User: The target is the bacterial BREX-3 system P-loop-containing protein BrxF: MGTIIEISRLPDDAAMISRLLIYMKAIQKMHEPRSVSKPLAEALLACKPNRRSMKLEQIFNNVLDTLPDGAVIKDIDVMFNPDYKVDVLKILMASRKRKRYSVIWPGRCEEGKLIYGEEGFPDYKTYDIENYDITCVIGGYGK
The starting design is a 65-residue minibinder: MSADFEFDPEELRNATREERRRLVRRALAAGVEPADIILAVARARPRFPDISLEDFFNLVSEAAR

Computed backbone of the complex, before any changes:
Amino acid sequence: MGTIIEISRLPDDAAMISRLLIYMKAIQKMHEPRSVSKPLAEALLACKPNRRSMKLEQIFNNVLDTLPDGAVIKDIDVMFNPDYKVDVLKILMASRKRKRYSVIWPGRCEEGKLIYGEEGFPDYKTYDIENYDITCVIGGYGK
Amino acid sequence: MSADFEFDPEELRNATREERRRLVRRALAAGVEPADIILAVARARPRFPDISLEDFFNLVSEAAR
Repeated sequence: MGTIIEISRLPDDAAMISRLLIYMKAIQKMHEPRSVSKPLAEALLACKPNRRSMKLEQIFNNVLDTLPDGAVIKDIDVMFNPDYKVDVLKILMASRKRKRYSVIWPGRCEEGKLIYGEEGFPDYKTYDIENYDITCVIGGYGK
Repeated sequence: MSADFEFDPEELRNATREERRRLVRRALAAGVEPADIILAVARARPRFPDISLEDFFNLVSEAAR
């Protein structure tokens, strides 16, 4: 299911496969990523508060549609709002079936998990990489 | 431009909802775009992880009406 691979071992054609590539923050400079934070925040602000959770996936897809094929994106933090009660990683995976893109993870990868936020806070979330059809790409330092 | 806007950490720390509303209204009055206020909160959250991003979405929407 999900895998972790060091960037030096990533096949040259990895972006052509349908599986979502998730890059750790330490390697983002190698990809010239496009920030999605502002268009996401703008669309969420324009949305009625009680509709934001329901519309999040559509809003994200609309933002992706403005980007070139194969774009690498960053700054998805607003999607982790705990009030949305969504599985952000599943949204990212579903969108990969529609549009070729990769994403910089806004947190860390430890012990086979993608981690957002800090333990004890409302937006803290962990994702067992094995349970998702994704490839996590780390740098030479395990990040 | 407002893309580099940041809240004063001391004002944001332990701010009540009414104090947060005042901070939002002051930023809007200074010409900061609503989305950039949200992004400033999102950037501050690693230092203040108890901040509710949704509360700020609602405060910004309320003040911008």
Where do they meet?

Expert: Binder helices 3 and 4 cover a hydrophobic patch formed by target A41, L44, L45 and V78. Around it, binder E33 and D36 pair with target K38, binder E54 with target R52, and binder R45 with target D123. All structures and binding effects here are computed, not measured. Each mutant is compared with its parent, the best design so far.

User: Should I prioritize F57→V/N58→L when choosing which binders to make?

Expert: No, predicted binding falls sharply. Binder F57 rests against target A41, L44, L45 and R52, and binder N58 hydrogen-bonds to that arginine. The mutant cannot be placed reliably, so blaming the loss of those contacts is an inference.

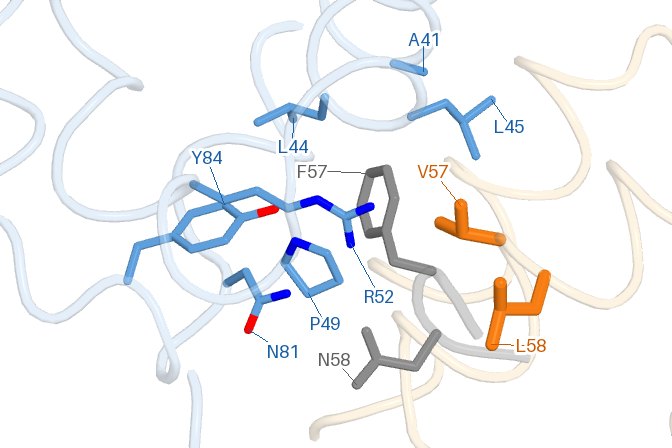
F57→V/N58→L near target L44, L45 and R52, with old side chains gray, new ones orange and target residues blue. These views use one predicted model apiece and draw its polar contacts as dashes; the discussion ignores those that don't recur across predictions.

User: Does the binder bind better with R45→Y/E54→L?

Expert: No, it is predicted to bind worse. The salt bridges to target D123 and R52 disappear. The tyrosine finds no lasting partner, the leucine lies against target N81, P82 and P122, and the binder shifts. Either lost charge could matter.

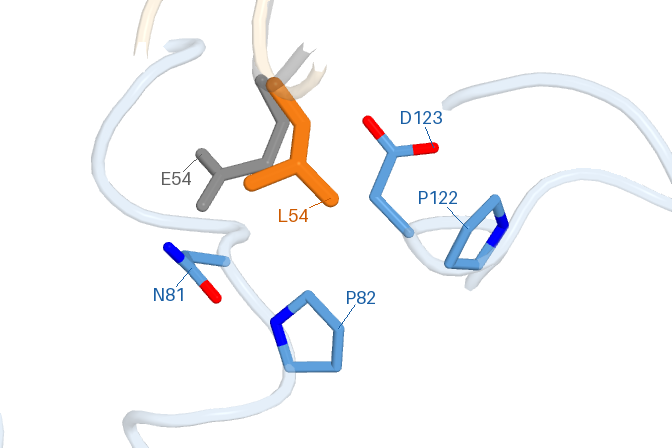
E54→L near target N81, P82 and P122, with the old binder overlaid on the new placement.

User: What does P34→W/D36→E do to binding?

Expert: It greatly weakens predicted binding. In helix 3, binder P34 only grazes target L45, while binder D36 pairs with target K38. Glutamate keeps the charge and tryptophan adds bulk, but no dependable complex emerges to explain the loss.

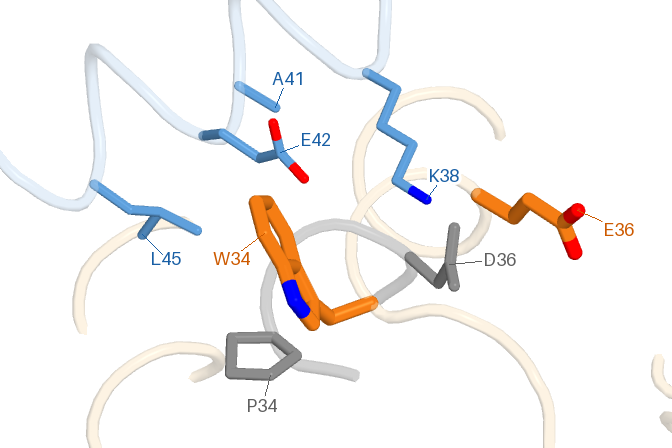
P34→W/D36→E near target K38, E42 and L45.

User: True or false: E33→I/S61→A would cost some binding.

Expert: True, much of the predicted binding is lost. Isoleucine cannot reproduce the binder loop's salt bridge to target K38, nor alanine the serine's hydrogen bond to target R52. Where this mutant sits is uncertain.

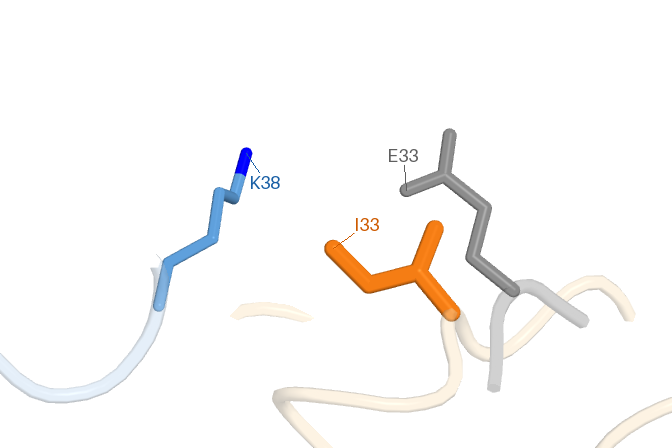
E33→I beside target K38.

User: Does I38→V/F57→L bring about stronger binding than the parent's?

Expert: Yes, stronger binding is predicted, and this becomes the parent. Binder V38 still meets target A41 and L45, while binder L57 keeps target L44, L45 and R52 but leaves A41. Binder E54 gains a hydrogen bond to target Y84, and binder L53 and N58 add packing. The smaller side chains may together let helix 4 settle better.

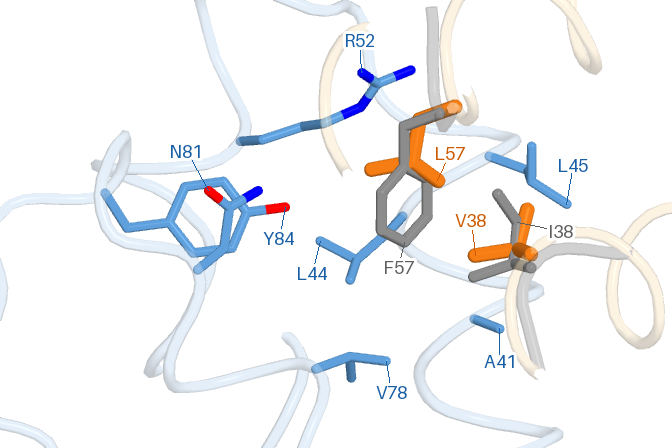
I38→V/F57→L near target A41, L44, L45 and R52.

User: Should I prioritize P49→M/N58→W?

Expert: No, expected binding drops steeply. In the parent, the binder's loop P49 touches target F121 and P122, while binder N58 meets the target's own P49 and hydrogen-bonds to target R52. A looser loop or an oversized ring could be responsible, but the mutant has no trustworthy placement.

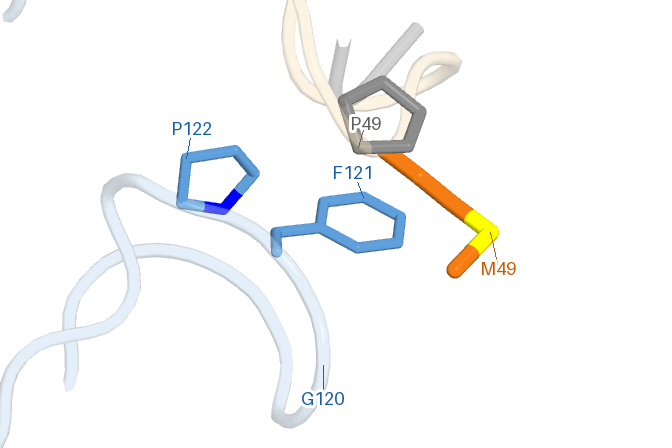
Binder P49→M near target F121 and P122.

User: Does the binder bind better with P46→K?

Expert: Yes, far better in the prediction, so it is carried forward. The helix 3 proline skims target F121, whereas lysine just reaches target D77. Binder D50 now meets target F121 and binder S61 hydrogen-bonds to target R52, though some helix 4 packing goes. Charge attraction may help, as may removing proline from a helix.

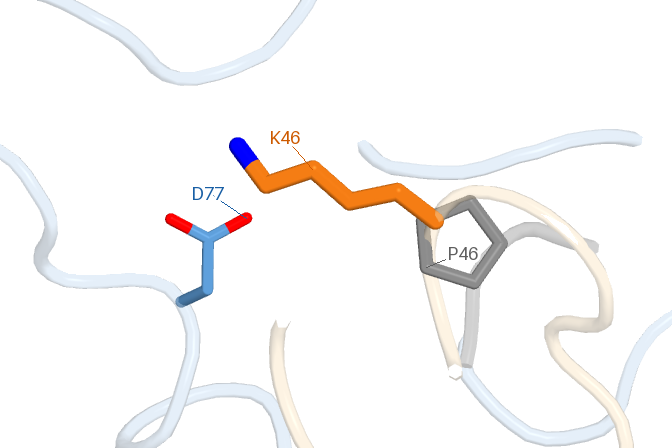
P46→K near target D77, with the old binder overlaid on the new placement.

User: What does P49→W/E54→W do to binding?

Expert: It weakens modelled binding severely. Binder W49 spreads over target Y116, G117, E118 and F121, and binder W54 over target V78, F80, N81, P82 and D123. However, the glutamate's bonds to target R52, N81 and Y84 vanish. Broader contact apparently cannot replace what is lost.

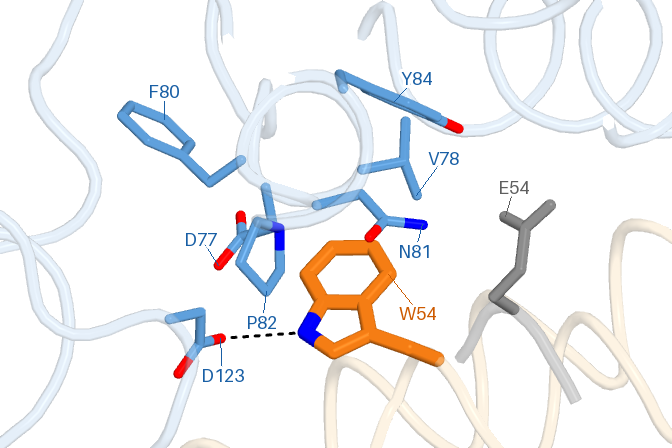
E54→W near target V78, F80, N81 and D123.

User: True or false: E33→S/L57→V would cost some binding.

Expert: True, the predicted loss is large. Serine gives up the salt bridge to target K38, and valine scarcely reaches target L45 and R52, which leucine sits against. Both replacements look too short, though their effects cannot be separated.

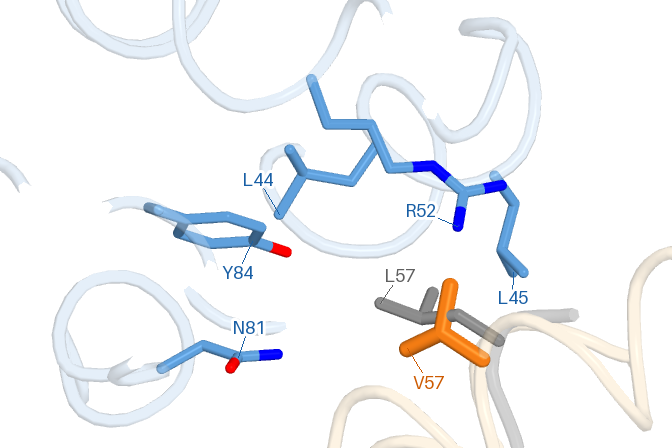
L57→V near target L44, L45 and R52.

User: Does A42→V/S61→A give stronger binding than the parent's?

Expert: Yes, computed binding is stronger, and both mutations are kept. Binder A42 in helix 3 has no consistent contact, but valine reaches target D77. Binder A61 loses the serine's hydrogen bond to target R52, while binder L53 regains target N81 and binder E54 is no longer close to the charge of target D83. Added packing and reduced repulsion may outweigh the lost bond.

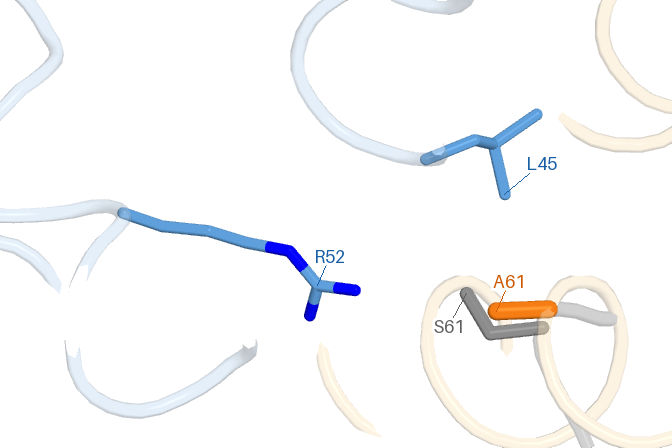
S61→A near target L45 and R52.

User: Should I prioritize L53→W?

Expert: No, predicted binding falls a long way. Tryptophan touches target V78 and N81 just as leucine does, but binder V42 leaves target D77, and binder E54 again nears the charge of target D83. The ring may displace its neighbours.

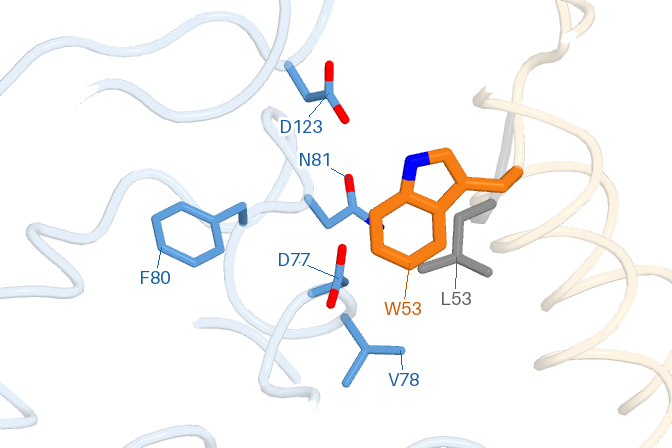
L53→W near target D77, V78 and N81.

User: Does the binder bind better with L39→N/R45→D?

Expert: No, it is expected to bind worse. Binder L39 lies against target S37 and K38, whereas asparagine keeps only S37, hydrogen-bonding to its backbone. Aspartate loses the arginine's salt bridge to target D123, and the new hydrogen bond seems not to compensate.

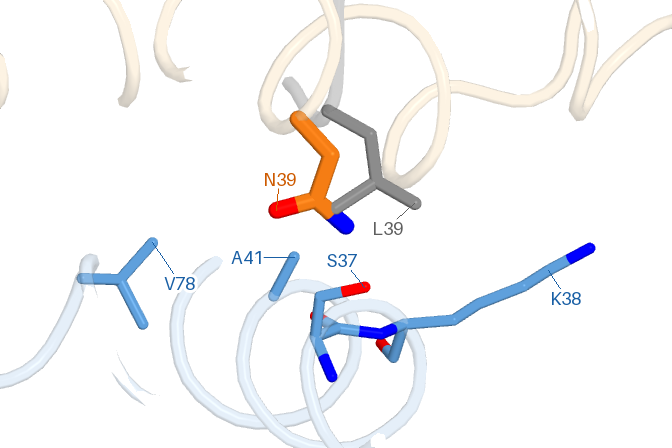
L39→N near target S37 and K38.

User: What does R21→L/K46→P do to binding?

Expert: It weakens predicted binding greatly. Binder position 21, in helix 2, makes no stable target contact either way. Binder K46 forms a salt bridge with target D77 in this parent, and proline removes it. Given the earlier gain from lysine alone, this reversal is the likelier cause.

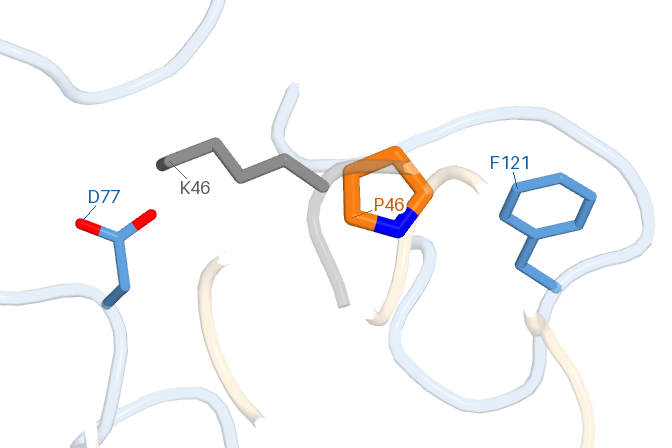
K46→P near target D77 and F121.

User: True or false: L53→Y/L57→V would cost some binding.

Expert: True, a large loss is computed. Tyrosine keeps target V78 and N81, but valine leaves target L44 and only brushes L45 and R52. Binder E54 also loses its hydrogen bond to target Y84, suggesting that helix 4 fits less well.

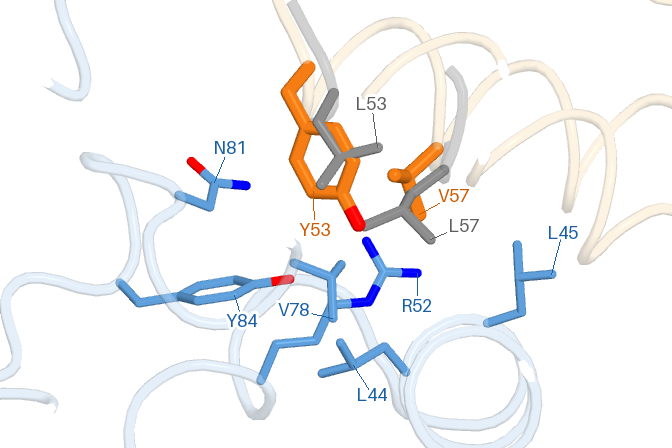
L53→Y/L57→V near target L45, R52, V78 and Y84.

User: Does A35→S bring about stronger binding than the parent's?

Expert: No, predicted binding roughly matches it, and the parent stays. Either residue sits against target K38 and E42 from helix 3, so the added hydroxyl seems to offer little.

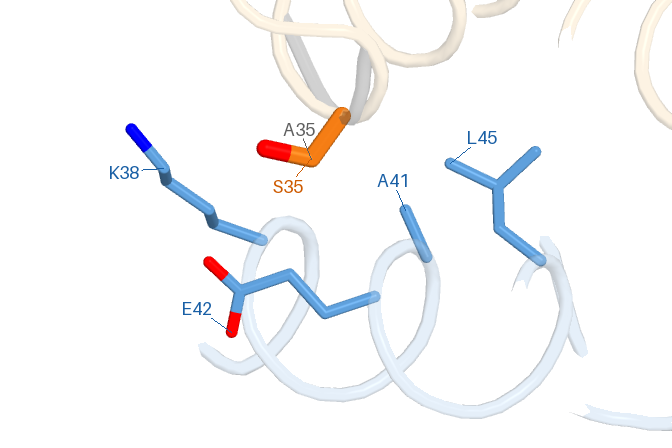
A35→S near target K38 and E42.

User: Should I prioritize L53→F/E54→R?

Expert: No, modelled binding falls heavily. Phenylalanine keeps target V78 but loses N81. Arginine gains a salt bridge to target D83, yet gives up the glutamate's bonds to target R52 and Y84. That may be a poor trade, although the ring could also be responsible.

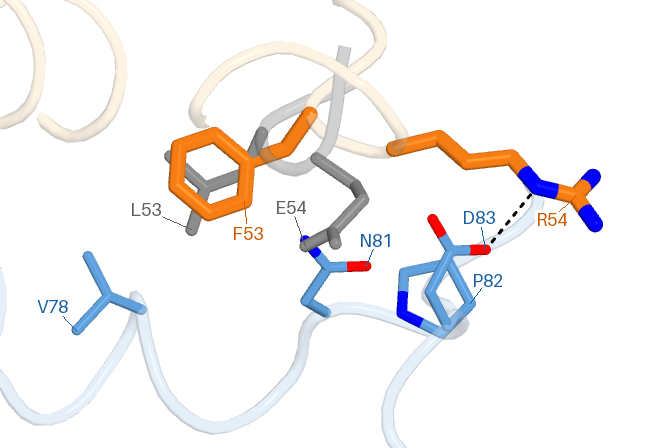
L53→F/E54→R near target V78, N81 and D83, with the old binder overlaid on the new placement.

User: Does the binder bind better with L39→A/E54→Q?

Expert: No, the prediction is far worse. Alanine hardly reaches target S37 and K38. Glutamine still hydrogen-bonds to target N81 but loses R52 and Y84, and binder K46 loses its salt bridge to target D77. Lost packing and lost charge may both contribute.

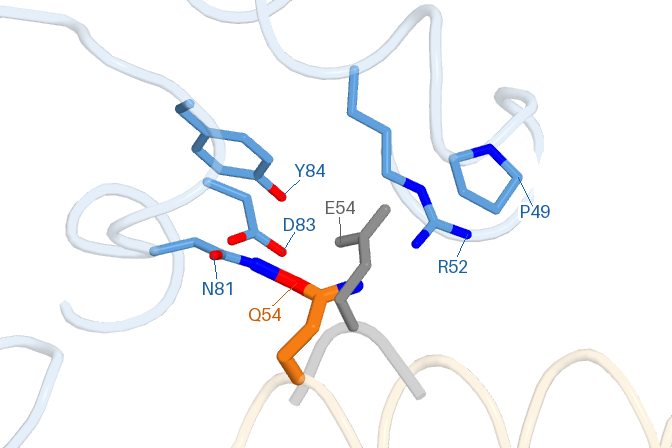
E54→Q near target R52, N81 and Y84.

User: What does A61→M do to binding?

Expert: Nothing notable; predicted binding holds steady, and alanine stays. It only grazes target L45 and R52, whereas methionine lies against target L45 and P49. The contacts do not explain why this brings no gain.

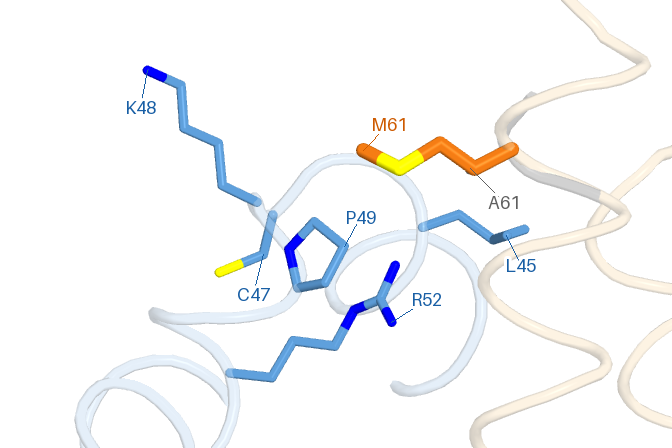
A61→M near target L45, P49 and R52.

User: True or false: P49→S in the binder would cost some binding.

Expert: True, predicted binding declines. Serine touches target F121 as proline does, but binder E54 moves near the like charge of target D83. Proline's rigidity may help hold the loop leading into helix 4.

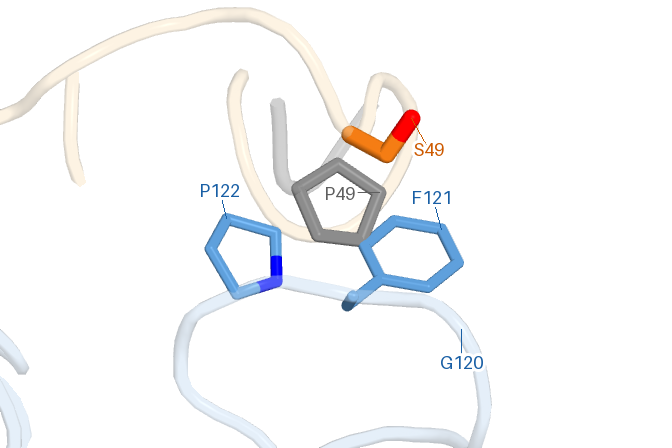
Binder P49→S near target F121 and P122, with the old binder overlaid on the new placement.

User: Which design comes out best overall?

Expert: The one carrying I38→V/A42→V/P46→K/F57→L/S61→A. Its interface is modelled with confidence, and it is predicted to bind far better than the start.
Its sequence is: MSADFEFDPEELRNATREERRRLVRRALAAGVEPADIVLAVVRARKRFPDISLEDFLNLVAEAAR

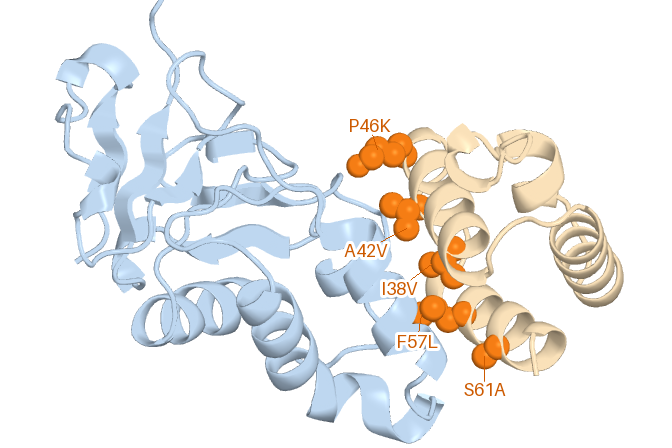
The final complex, with the target pale blue, the binder pale orange and side chains that differ from the start as orange spheres.

User: What does this target want from a binder?

Expert: The predictions favor medium-sized aliphatic side chains at the centre: binder V38 and L57 around target L45, binder L39 on target S37 and K38, binder V42 on target D77, and binder L53 on target V78 and N81.

Around these they favor complementary charges: binder E33 and D36 for target K38, binder R45 for target D123, binder K46 for target D77, and binder E54 for target R52, with hydrogen bonds to target N81 and Y84. Binder N58 also bonds to target R52, and the binder's loop P49 rests on target F121. Binder positions 35 and 61 tolerate serine and methionine, respectively.

In the binder, the predictions disfavor proline at 46, aromatic rings at 53, valine at 57, and replacing E33, P49, E54 or N58. The preferences at 46, 49 and 53 have support from single mutations, while the rest come from paired mutations and are less certain.